User: The target is a lipocalin-like domain-containing protein from Flavobacterium: MKTIKSIFTLLAFTTLLSCSKDDNDSRQPTVAELLTSGRWYFESMTTVTLDNCGKNTSIQFYENGNIYTETYSLNGASECVLSQVNSGTYELLSDTQLSTTNGSETNSSLVIVQISETQLIIRDESGSTHNTITFDKTQG

The starting binder is a nanobody: DVQLQASGGGSVQAGGSLRLSCVASQNVSRFSDLGWYRQVPGSQRERVALIFLFIPAYAGSVEGRFTISRDNAKNSIYLQMNNLKPEDSAVYYCRAKRGGDYWGQGTQVTVSS

Where do they meet?

Reply: The structures and binding effects here all come from computer-modelled interfaces, not measurements. Numbering runs sequentially along each chain, without an antibody scheme.

The binder's CDR2 lays F52, L53, F54 and I55 against a largely nonpolar surface on the target's strands, including F42, M45, I67, I122, I133 and F135. CDR3 hydrogen-bonds to the target's polar S126–T129 loop, and CDR1 sits by target E105 and N107. Each variant is compared with the reference, meaning the best design so far.

User: How does binding shift, if at all, with F54G?

Reply: It is predicted to shift downward. Binder F54 rests against target I67, T69, T100, T101 and N102, and glycine removes the whole side chain. The variant cannot be placed reliably, so its contacts are unknown, but lost packing is the likely cause.

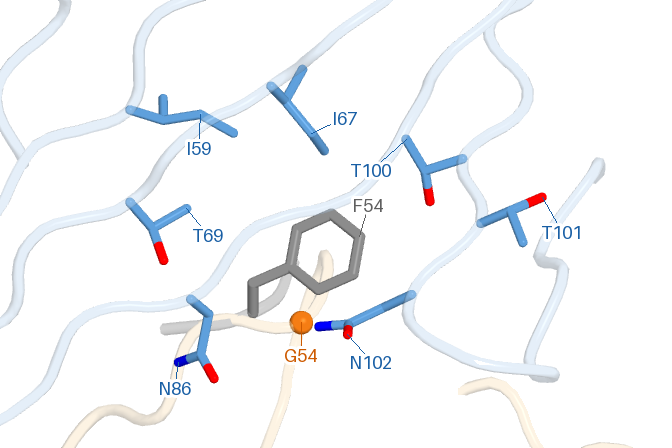
F54G, with the old side chain in gray, the new residue in orange and target residues, including I67, T69 and N102, in blue. In every panel, a dashed line is a polar contact in that particular model; some don't hold up in repeat predictions, and the text doesn't count them.

User: After L50R, F52H and Y58L, how well does it bind?

Reply: Less well than before, the prediction suggests, and no dependable pose emerges. In the reference, binder L50 meets target M45, while F52 lies among target M45, L110, D124, N131 and I133. Binder Y58 only grazes target V48 and T49. Charged or polar groups may suit the patch around M45 poorly, but the mutations' effects cannot be separated.

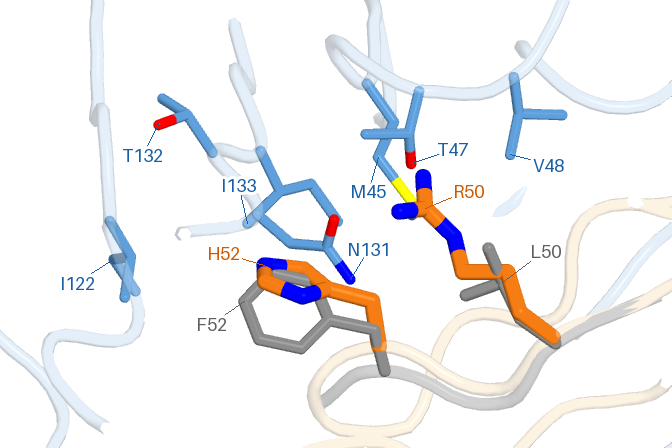
F52H and L50R, laid onto the earlier design's pose, near target M45, I122, N131 and I133.

User: What happens if we go with R30K, S32P and L53H?

Reply: Predicted binding gets weaker, with the binder's placement uncertain. Binder R30 starts out only brushing target T106, but S32 touches target N107 and hydrogen-bonds to D124 and S126, and binder L53 lies against target I122 and F135. Proline removes a hydroxyl and histidine brings polarity to a greasy patch, so either could be responsible.

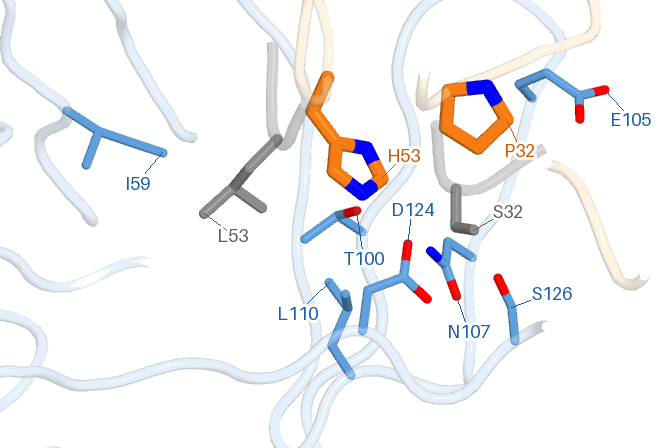
L53H and S32P, with target I59, N107, L110, D124 and S126.

User: Does Y58L alone make the association less stable?

Reply: No, computed stability is about the same, and the reference stays. Leucine, like tyrosine, only skims target V48 and T49, so little seems at stake in this pose. Elsewhere, binder R98 gains a salt bridge to target E105, while binder R95 loses its hydrogen bond to target T129.

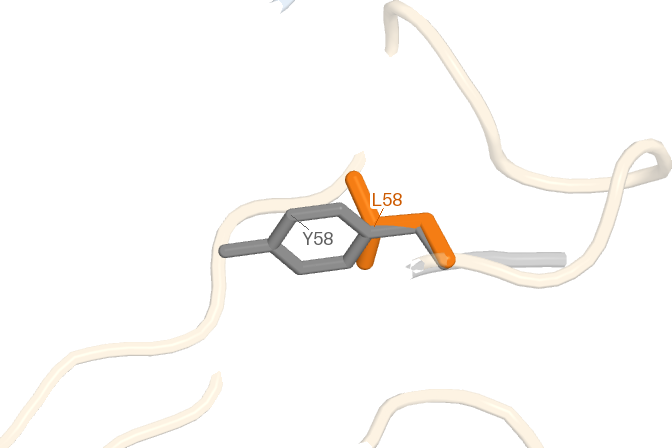
Y58L, with no target residue close enough to draw.

User: Can you tell me how binding shifts with F52Y?

Reply: The prediction shifts downward. Tyrosine adds just a hydroxyl to a ring surrounded by target M45, L110, D124, N131 and I133. That group may be costly to fit or bury, though there is no trustworthy pose to confirm it.

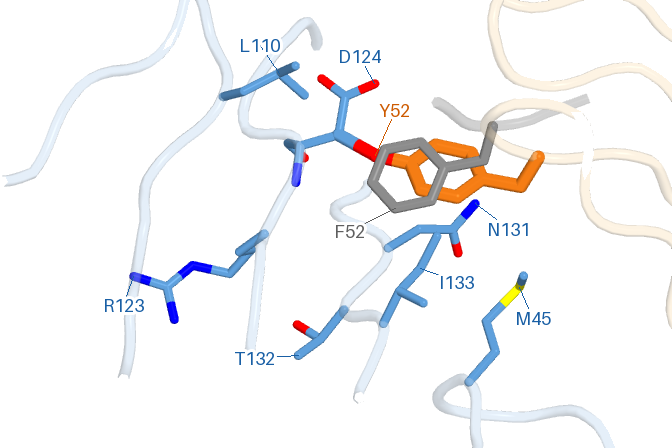
F52Y among target M45, L110, D124, N131 and I133.

User: How well does the nanobody bind after F31Y?

Reply: Probably about as well as before, by the prediction, so the mutation is not kept. Neither ring at this CDR1 position makes lasting contact with the target. Binder F54 picks up a contact with target G88, without evident benefit.

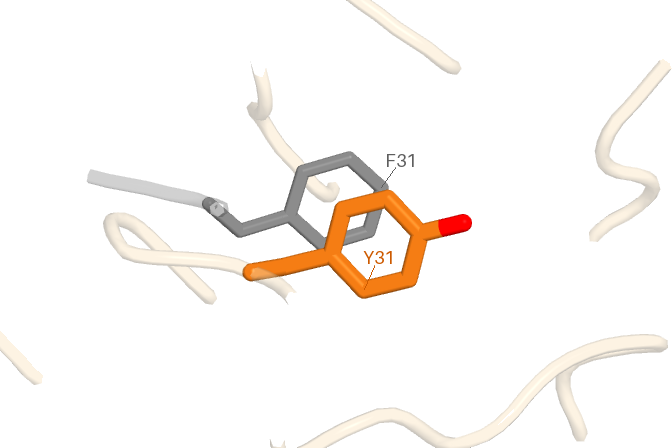
F31Y, with no target residue near enough to show.

User: What happens to binding with I55A, G99K and D101E?

Reply: It improves greatly in the prediction, and this variant becomes the reference. Binder I55 touches target F42, T57 and F135, whereas the smaller A55 keeps only F42. In CDR3, K99 has no steady partner, where glycine brushes target S126 and G127. Binder D101 hydrogen-bonds to target S128, while the longer E101 bonds to the side chains and backbone of S128 and T129 and rests on G127.

The pose also moves. Binder Y37 gains a hydrogen bond to target N131, and binder R47 to the backbone of target H130. In exchange, binder S32 loses its bond to target D124, binder D33 nears that same negative charge, and binder F52 leaves target M45 and L110. Alanine may let CDR2 resettle while glutamate grips the polar loop, but no mutation can be credited alone.

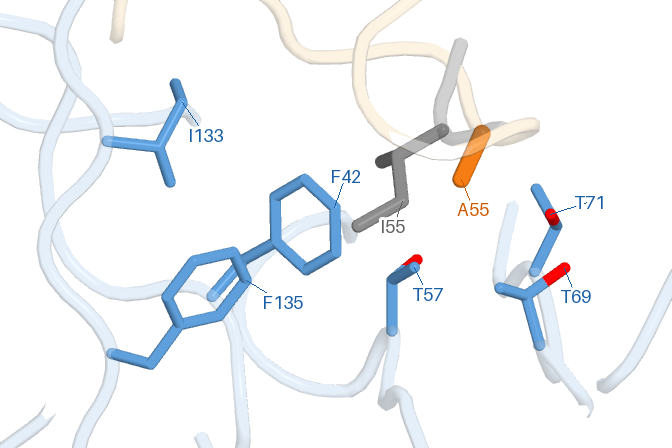
I55A, with target F42, T57 and F135.

User: Does F54Y make the association less stable?

Reply: Yes, it is predicted to become far less stable. In the reference, binder F54 fits against target I67, T69, G88, T101 and N102, but the variant finds no convincing position. Taken with F54G, this suggests a snug site that needs the ring and cannot easily accommodate an added hydroxyl.

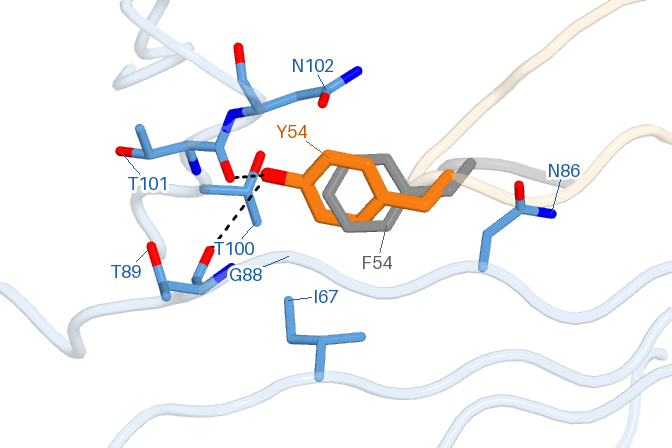
F54Y beside target I67, G88, T101 and N102.

User: How does binding shift, if at all, with F31Y, L50K and P56W?

Reply: Computed binding shifts sharply downward, and the new contacts cannot be established. Beforehand, binder F31 grazes target E105, L50 meets target M45 and N131, and P56 sits on target T71. Lysine may bury a charge, as arginine might in the earlier L50R combination, while tryptophan trades proline's backbone constraint for bulk. The blame cannot be assigned to one mutation.

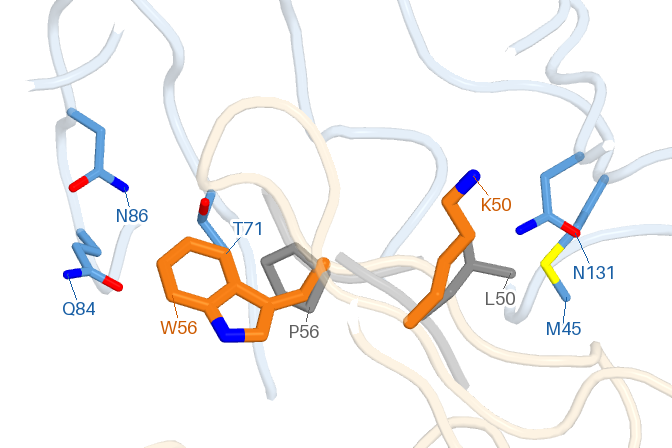
P56W and L50K, laid onto the earlier design's pose, with target M45, T71 and N131.

User: After R30I, A57S and Y58I, how well does it bind?

Reply: It is expected to bind far less well. In the current reference, binder R30 lies against target E105 and A57 against target F42, while binder Y58 rests on target D51 and pairs with its backbone. The variant has no reliable pose. Losing a positive charge near glutamate, putting a hydroxyl by phenylalanine and removing the tyrosine ring could each contribute.

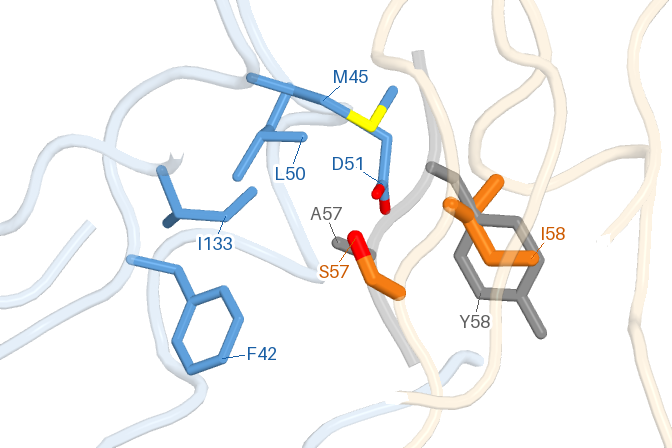
A57S and Y58I, overlaid on the earlier design's pose, near target F42, M45 and D51.

User: What happens if we go with L50I?

Reply: Predicted binding improves, and L50I joins the reference. Isoleucine touches target M45 and N131 just as leucine does, so the gains appear elsewhere. Binder R47 hydrogen-bonds to target T47, A59 settles on target V48, and E63 bonds to the backbone of target C53. Branching nearer the backbone may adjust the fit while keeping the position nonpolar.

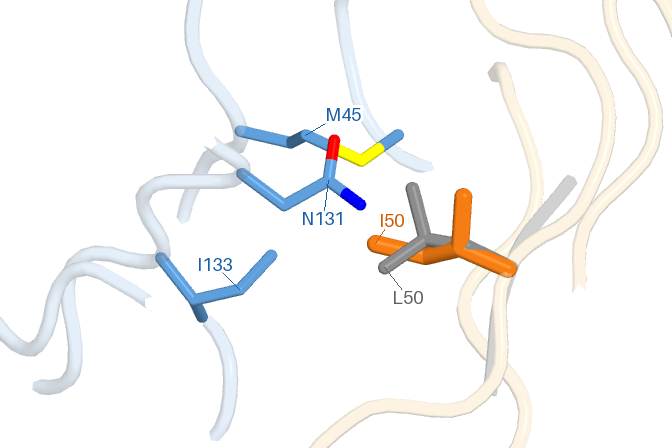
L50I, with target M45, N131 and I133.

User: On this reference, does Y58L make the association less stable?

Reply: Yes, the modelled association becomes less stable. Leucine keeps the backbone hydrogen bond with target D51 but loses tyrosine's packing against it. The same mutation is neutral in the starting design, where the ring hardly reaches the target, so its value seems to depend on the pose.

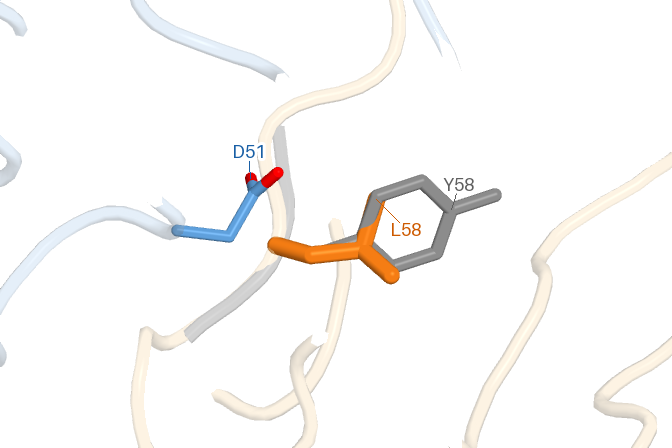
Y58L next to target D51.

User: Can you tell me how binding shifts with F52Y, Y58L and R95L?

Reply: It is predicted to shift far downward. Binder F52 contacts target I122, N131, I133 and F135. In an altered pose, Y52 gives up I122 and F135 for M45 and D124, hydrogen-bonding to the latter. Binder L58 pairs with the backbone of target T49 instead of D51, and L95 still touches target T129 but loses arginine's bond to its backbone.

Binder Y37 and R47 also lose their bonds to target N131 and T47, respectively. New packing on target V48 and Q84 apparently fails to compensate, though each mutation's share is unclear.

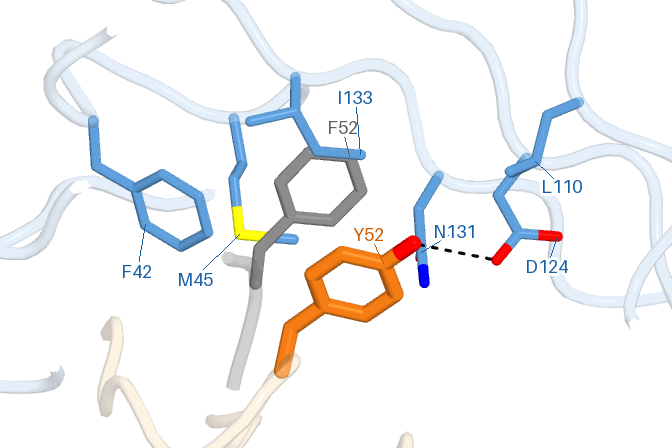
F52Y, with the old binder laid onto the new pose, among target M45, D124, N131 and I133.

User: After A59R, how well does it bind?

Reply: About as well as before, according to the prediction, so alanine stays. Both side chains lean on target V48. Binder W103 gains contact with target T129 while binder R47 loses its hydrogen bond to target T47, changes that may offset each other.

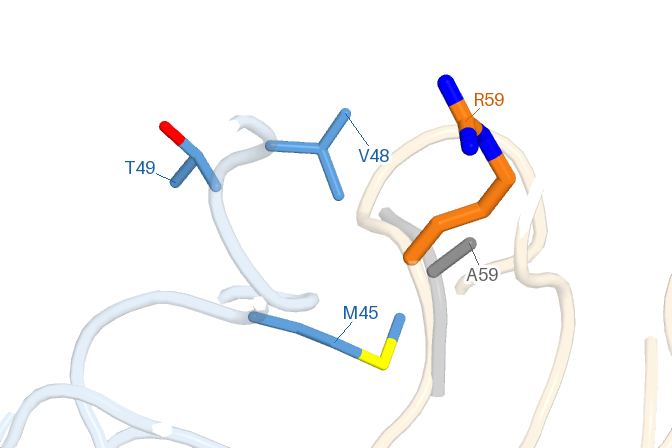
A59R near target M45, V48 and T49.

User: What happens to binding with S32L?

Reply: It gets much weaker in the prediction. Binder S32 sits against target N107, close to the polar D124 and S126. Leucine may be too bulky or too nonpolar there, although the variant's placement is too uncertain to tell.

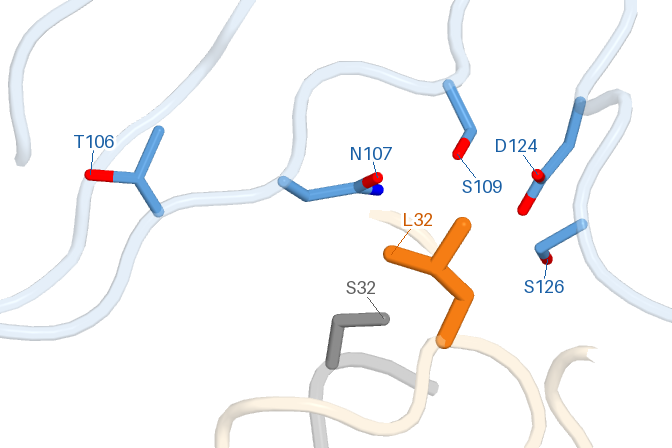
S32L, with target N107, D124 and S126.

User: Which design comes out best overall?

Reply: The one carrying L50I, I55A, G99K and D101E: DVQLQASGGGSVQAGGSLRLSCVASQNVSRFSDLGWYRQVPGSQRERVAIIFLFAPAYAGSVEGRFTISRDNAKNSIYLQMNNLKPEDSAVYYCRAKRKGEYWGQGTQVTVSS

It is predicted to bind far better than the starting nanobody, with moderate confidence in the modelled interface.

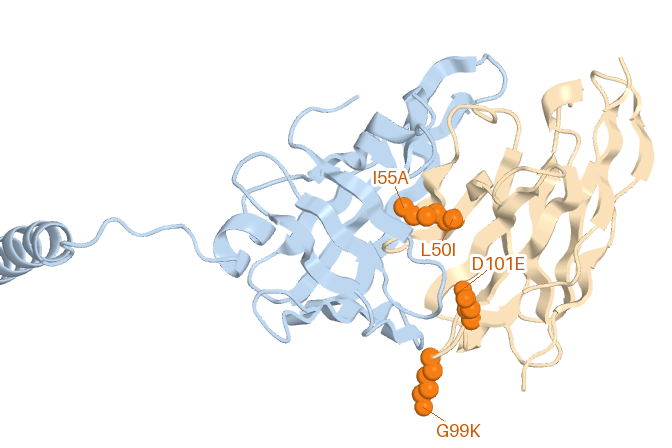
The whole final complex, with the target in pale blue, the binder in pale orange and side chains that differ from the start as orange spheres.

User: What does this target want from a binder?

Reply: The predictions favor a closely fitted, nonpolar CDR2 against the target's strands. The clearest preferences are for phenylalanine at binder position 52, facing target I122, I133 and F135, and at 54, facing target I67 and T69. Isoleucine is favored over leucine at 50, by target M45, and tyrosine over leucine at 58 once it reaches target D51. Binder L53, A55, P56 and A57 complete this surface, though none is tested alone.

Around that core, they favor polar contacts. Binder R95, K97 and E101 hold the target's D124–T129 stretch, framework Y37 and R47 bond to target N131, and a small serine suits binder position 32. The support for A55 and E101 comes only as a package with K99.

They argue against tyrosine at binder positions 52 or 54, glycine at 54 and leucine at 32. A positive charge at 50 also looks worth avoiding, though that evidence comes only from combined mutations.